# Nanobody mutations against a DUF2922 protein from Staphylococcus kloosii

The target is a DUF2922 domain-containing protein from Staphylococcus kloosii.

Target sequence: MTQTLELTFTNDLKKPLKLQLSKIEHDVDATKVRNSMAALIDLDILRISKSKPTQVQSAHLIDKTIRTLFDVSTTPN

Starting nanobody, numbered sequentially along the chain: QVQLQESGGGLVQAGGSLRLSCAASGNISSILWMGWYRQAPGKEREFVAAIFIDGYTKYADSVKGRFTISRDNAKNTVYLQMNSLKPEDTAVYYCASDGGEYWGQGTQVTVSS

This is the structural model for those sequences.
Amino acid sequence: MTQTLELTFTNDLKKPLKLQLSKIEHDVDATKVRNSMAALIDLDILRISKSKPTQVQSAHLIDKTIRTLFDVSTTPN
Amino acid sequence: QVQLQESGGGLVQAGGSLRLSCAASGNISSILWMGWYRQAPGKEREFVAAIFIDGYTKYADSVKGRFTISRDNAKNTVYLQMNSLKPEDTAVYYCASDGGEYWGQGTQVTVSS
Repeated sequence: MTQTLELTFTNDLKKPLKLQLSKIEHDVDATKVRNSMAALIDLDILRISKSKPTQVQSAHLIDKTIRTLFDVSTTPN
Repeated sequence: QVQLQESGGGLVQAGGSLRLSCAASGNISSILWMGWYRQAPGKEREFVAAIFIDGYTKYADSVKGRFTISRDNAKNTVYLQMNSLKPEDTAVYYCASDGGEYWGQGTQVTVSS
């Protein structure tokens, strides 16, 4: 089971910019995530949809559960 | 607490290659990205490269195409492969977690002309 960490920034026009980090296999500390996002802004290394993040907005851990209704790729020959 | 230990620095001639290592230990479960920074004498520390927990990488423009950052998750170790080295790459190279929460003590890289 893996989670996705979705980081939401805003640019100078207050438009949301989202960065997803996949394959999160353990819990994350909210304070450390927020500080890491601030550090990414200070380093000026992110471009999301060709836009520069200037503020931290939110972070979410996303769990996804798949319930298979059918899958023909698993059918025997 | 996180401990970061760099290794692999040294003296190399221009055009040569070096590979730096950064081993992480301690409470590393919350680290979202690790990176390399460098500081030459009389200059400010500058970003070199970063690798995120999911393998996404970013590079400073000055090193793109010459340096490659990678990670061995089983060893909790991040590598910086530095090719086509130039005298202006001479600096102390630091490993850091999450943009500076924890720092290594640095490893000297000297590129002679």

All structures and effects described here are computed, and none has been measured in an experiment.

## Round 1: Phe52→Val

Phe52, in the nanobody's CDR2, rests against the target's Leu21 and Leu40. Replacing it with valine is predicted to be harmful. The variant has no reliable binding pose, probably because valine is too short to span these leucines, one on a strand and the other on a helix.

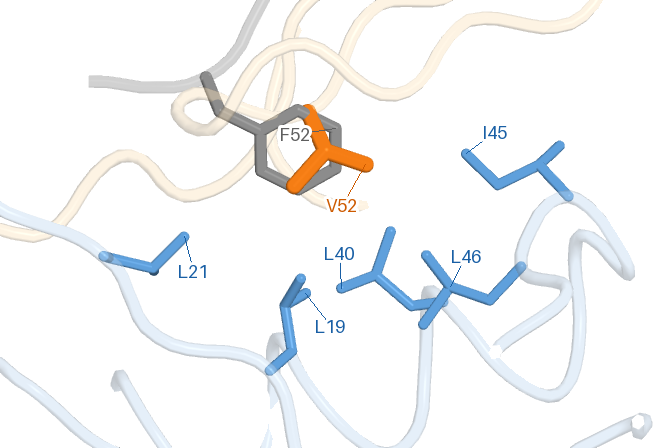
Phe52→Val near target Leu19, Leu21, Leu40, Ile45 and Leu46, with the old side chain in gray, the new one in orange and target residues in blue. Here and below, any dashes link polar atoms that lie close in one sampled model; a bond that most other predictions lack is treated as absent in the text.

## Round 2: Glu101→Asn

In CDR3, Glu101 lies against the target's Lys32 and forms a salt bridge with it. Asparagine here brings a predicted loss, and the complex can no longer be modelled with confidence. The shorter, neutral side chain presumably lacks both the reach and the charge for that pairing.

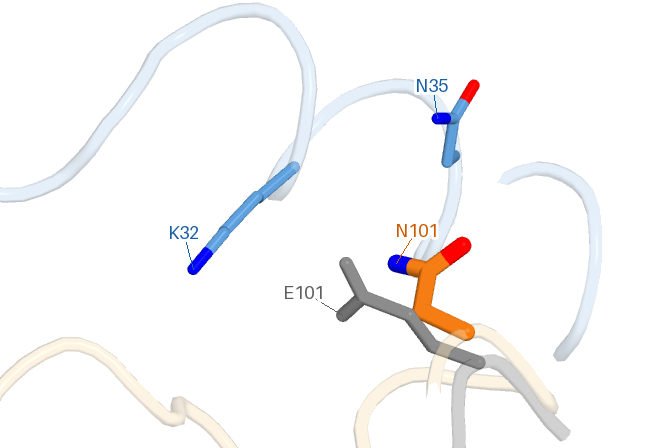
Glu101→Asn, shown with target Lys32 and Asn35.

## Round 3: Ser30→Leu

Ser30 of CDR1 also touches the target's Lys32, to which it forms a hydrogen bond. The mutation to leucine is predicted to be harmful. No dependable pose emerges, perhaps because leucine removes the hydroxyl and puts nonpolar bulk beside a charged group.

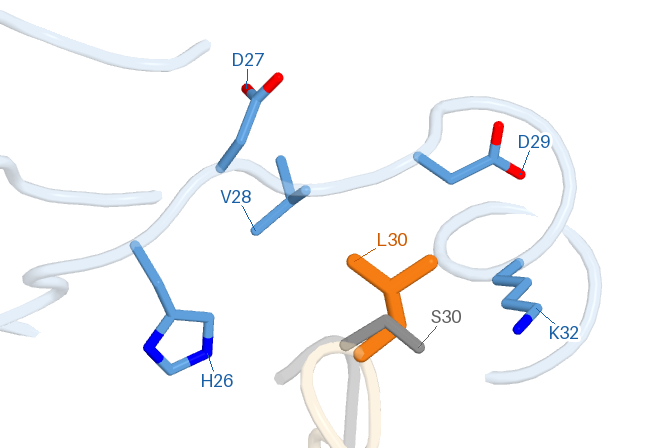
Ser30→Leu beside target His26, Asp27, Val28, Asp29 and Lys32.

## Round 4: Lys58→Phe

Lys58, in CDR2, donates a hydrogen bond to the backbone of the target's Ile45. Phenylalanine is predicted to be harmless but no improvement, so the starting sequence remains the working design. The ring packs against target Ile45 and Leu46, while the nanobody's Ile53 loses contact with target Leu21. The new hydrophobic packing may simply offset what is given up.

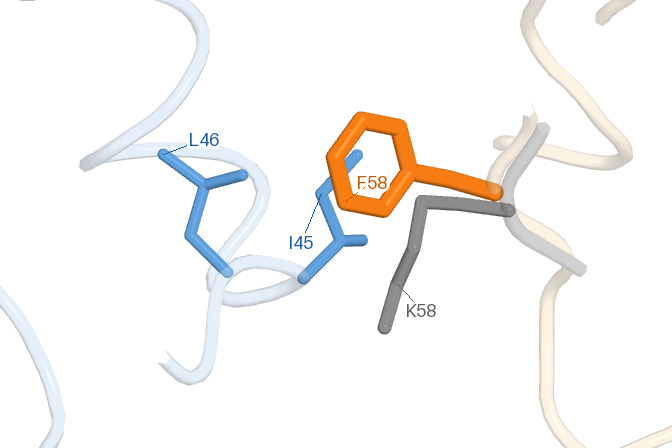
Lys58→Phe next to target Ile45 and Leu46.

## Round 5: Leu32→Thr

The nanobody's Leu32, in CDR1, meets Leu5 on a target strand and Val33 on a target helix. With threonine the result is a predicted loss. The binder's placement becomes uncertain, which suggests that a smaller, partly polar side chain cannot fill this hydrophobic site.

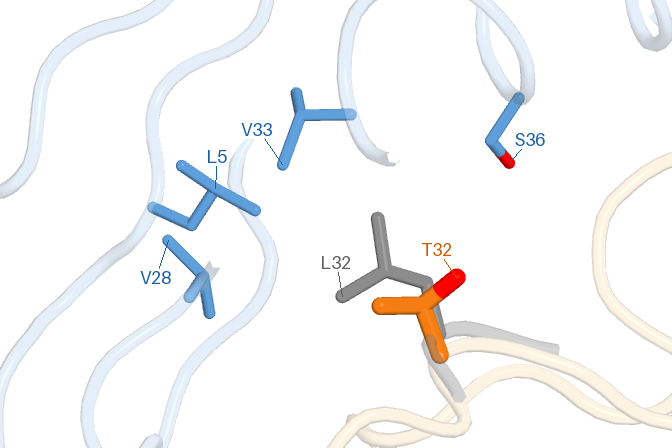
Leu32→Thr laid onto the working design's pose, with target Leu5, Val28, Val33 and Ser36.

## Round 6: Ile53→Phe

Ile53 of CDR2 sits against the target's Leu21 and Ile24. Exchanging it for phenylalanine is predicted to be harmful, and no convincing complex is obtained. Both side chains are hydrophobic, so the likely problem is shape: a broad, rigid ring may not fit where the branched chain does.

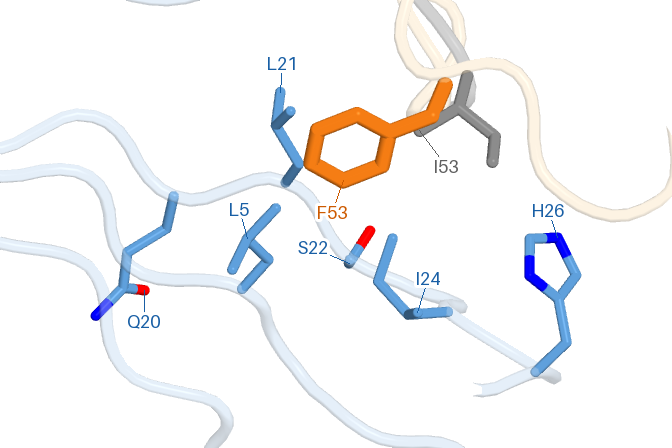
Ile53→Phe overlaid on the working design's pose, among target Leu5, Gln20, Leu21, Ser22, Ile24 and His26.

## Round 7: Asp98→Phe

Asp98, in CDR3, contacts Ser36 on the target's helix. A predicted loss follows its mutation to phenylalanine. The model settles on no trustworthy arrangement, possibly because the ring crowds the serine and offers its hydroxyl no good polar partner.

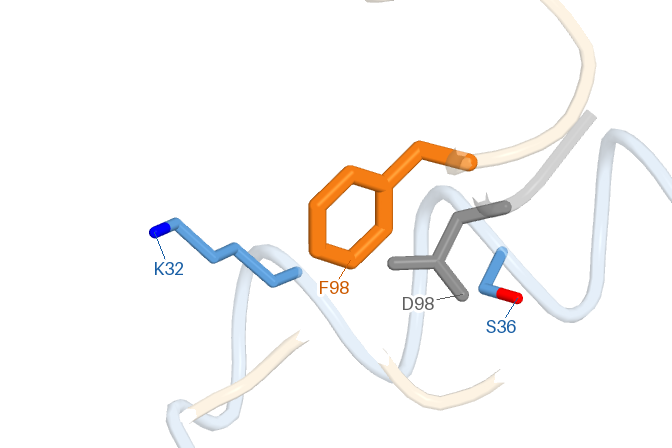
Asp98→Phe with target Lys32 and Ser36.

## Round 8: Glu101→Asp

Here the CDR3 glutamate that pairs with target Lys32 becomes aspartate, which keeps the charge and is one methylene shorter. The change is predicted to be harmful and leaves the pose unresolved. Since asparagine is similarly short, the two results suggest that reach matters at this position and that charge alone is not enough.

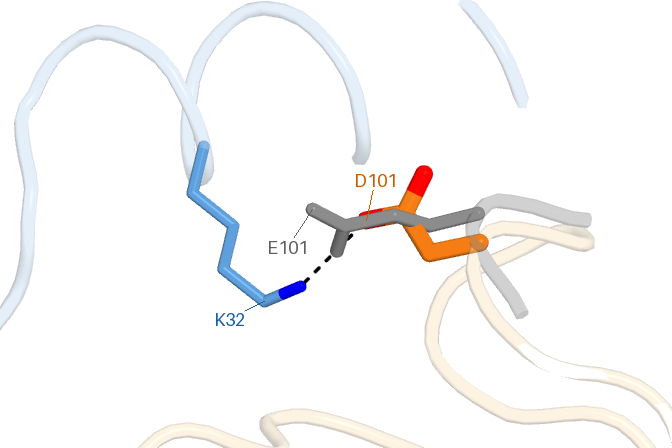
Glu101→Asp and the target's Lys32.

## Round 9: Leu32→Asn

Asparagine, close to leucine in shape but polar, replaces the CDR1 residue that touches target Leu5 and Val33. The outcome is a predicted loss, without a credible bound structure. Taken with the threonine result, this points to a need for a nonpolar side chain, since burying an amide without hydrogen-bond partners is costly.

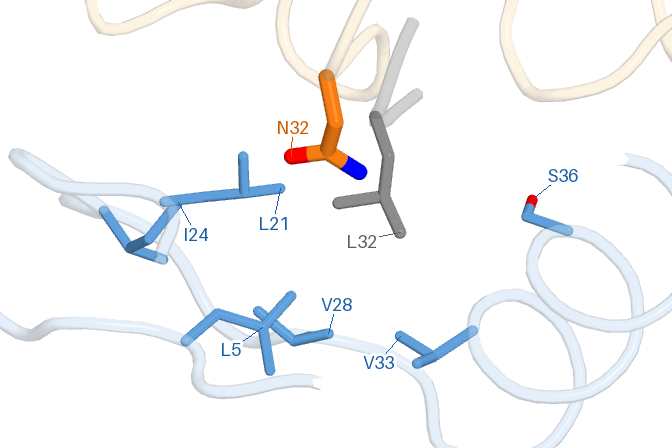
Leu32→Asn amid target Leu5, Leu21, Ile24, Val28, Val33 and Ser36.

## Round 10: Gly99→Lys

Gly99 of CDR3 only grazes the target's Ala39. Introducing lysine is predicted to be harmful, and the nanobody cannot be placed reliably. So faint an original contact does not explain the result, although the loop may need glycine's flexibility or lack room for a long, charged side chain.

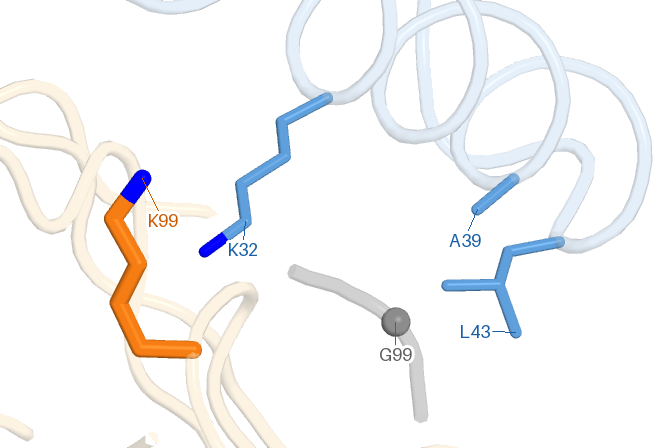
Gly99→Lys superposed on the working design's pose, with target Lys32, Ala39 and Leu43.

## Round 11: Tyr56→Gln

Tyr56, in CDR2, makes no consistent contact with the target. Glutamine is predicted to be helpful, and this variant becomes the working design. Gln56 forms a hydrogen bond to the backbone of Gln20 on a target strand, while the nanobody's Ile53 slips away from target Ile24. The gain probably comes from a flexible amide reaching a backbone group that tyrosine leaves unused.

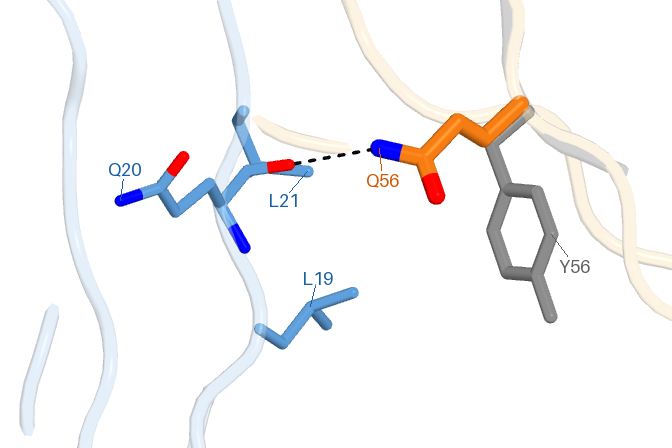
Tyr56→Gln alongside target Leu19, Gln20 and Leu21.

## Round 12: Phe52→Trp

In the working design, which now carries Gln56, Phe52 of CDR2 touches target Leu19, Leu21 and Leu40. Enlarging it to tryptophan gives a predicted loss. The indole keeps Leu21 and Leu40 but trades Leu19 for Leu46, and the nanobody's Ile53 regains target Ile24. With valine also unfavorable, the site appears best matched to a side chain of phenylalanine's size.

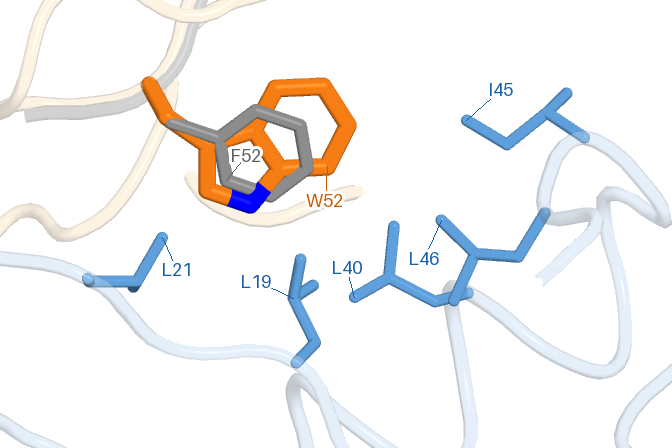
Phe52→Trp among target Leu19, Leu21, Leu40, Ile45 and Leu46.

## Round 13: Lys58→Leu

With Gln56 present, Lys58 of CDR2 only brushes the target's Ile45, Leu46 and Arg47. Its mutation to leucine yields a large predicted gain and joins Gln56 in the working design. Leu58 packs against target Leu46. Elsewhere, the nanobody's Trp33 picks up target Ala39, and its framework residue Tyr37 loses target Leu43.

Leucine probably suits this hydrophobic loop better than a loosely engaged lysine close to an arginine. Phenylalanine also reaches Leu46 in round 4 without a benefit, so leucine's smaller size may matter. That comparison is imperfect, because phenylalanine is tested before Gln56 is introduced, when the lysine still has a hydrogen bond to lose.

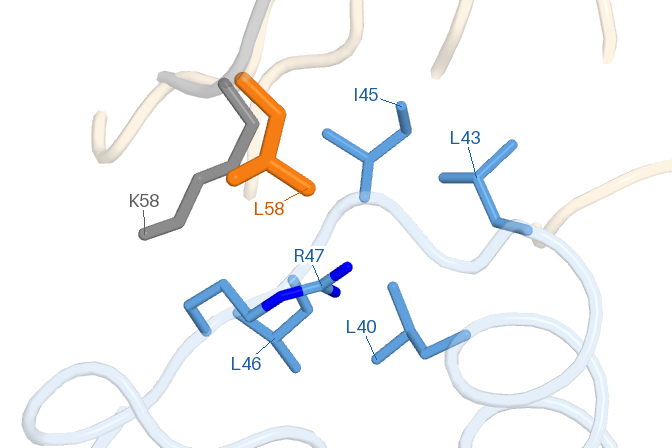
Lys58→Leu with target Leu40, Leu43, Ile45, Leu46 and Arg47.

## Round 14: Tyr59→Phe

Tyr59 of CDR2 has only a glancing contact with the target's Ile45. Removing its hydroxyl by mutation to phenylalanine is predicted to be harmless, with no clear gain, and the working design keeps tyrosine. Phe59 is just as marginal at the interface, so the hydroxyl seems to contribute little.

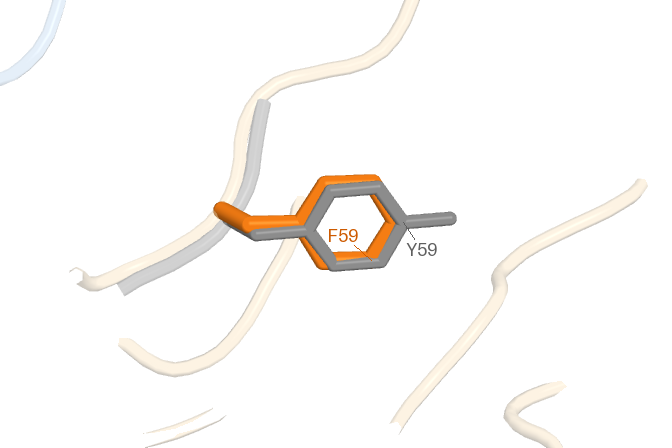
Tyr59→Phe, with no target residue near enough to be drawn.

## Round 15: Met34→Ile

Met34, in CDR1, has no lasting contact with the target. The prediction for isoleucine is essentially neutral, and the mutation is not carried forward. Ile34 likewise stays out of the interface. This position usually faces a nanobody's core, where one hydrophobic residue can plausibly stand in for another.

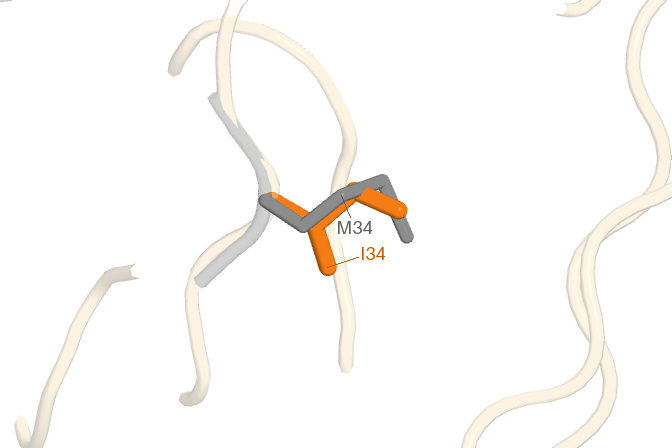
Met34→Ile, too far from the target for any of its residues to appear.

## Round 16: Asp54→Trp

Asp54 of CDR2 lies against the target's Leu21 and Ser22 and forms a hydrogen bond with the Ser22 backbone. Tryptophan is predicted to be severely harmful, and no well-defined pose remains. The indole probably cannot reproduce that bond and may be too large for so close an approach to the target's main chain.

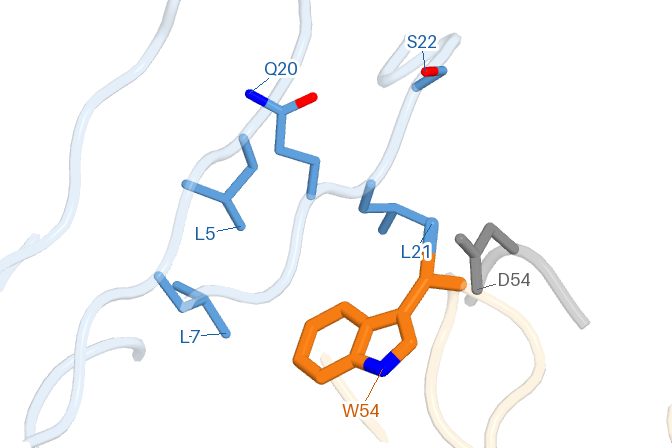
Asp54→Trp near target Leu5, Leu7, Gln20, Leu21 and Ser22.

## The final design

The best design is the round 13 variant, Tyr56→Gln/Lys58→Leu. It represents a large predicted gain over the starting nanobody, although its modelled interface is only moderately confident.

Final sequence: QVQLQESGGGLVQAGGSLRLSCAASGNISSILWMGWYRQAPGKEREFVAAIFIDGQTLYADSVKGRFTISRDNAKNTVYLQMNSLKPEDTAVYYCASDGGEYWGQGTQVTVSS

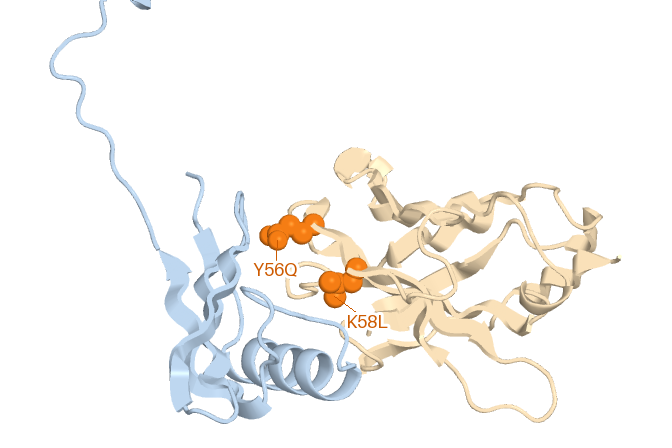
The whole final complex, with the target in pale blue, the nanobody in pale orange and the side chains of Gln56 and Leu58 as orange spheres.

## What the predictions favor against this target

The predictions favor well-fitted nonpolar side chains across the target's hydrophobic surface. The nanobody's Leu32 covers target Leu5 and Val33, Phe52 covers Leu19, Leu21 and Leu40, Ile53 covers Leu21 and Ile24, and Leu58 covers Leu46. The binder's Trp33 and Phe47 extend this packing over target Ala39, Leu40, Leu43 and Ile45, though neither is tested by mutation.

Around that surface, the predictions favor polar side chains able to form hydrogen bonds. The nanobody's Gln56 and Asp54 engage the target backbone at Gln20 and Ser22, respectively, while Ser30 bonds to target Lys32 and Asp98 to target Ser36. Glutamate is preferred to shorter residues at binder position 101, although its salt bridge with target Lys32 is not evident in the final model.

The binder changes to avoid are polar residues at position 32, valine or tryptophan at 52, phenylalanine at 53, lysine at 99, and bulky hydrophobic residues at 30, 54 and 98. Conservative exchanges at 34 and 59 make little predicted difference. Both predicted gains come from CDR2 positions that are near the target but poorly engaged, where an amide finds exposed backbone and a leucine finds a hydrophobic loop.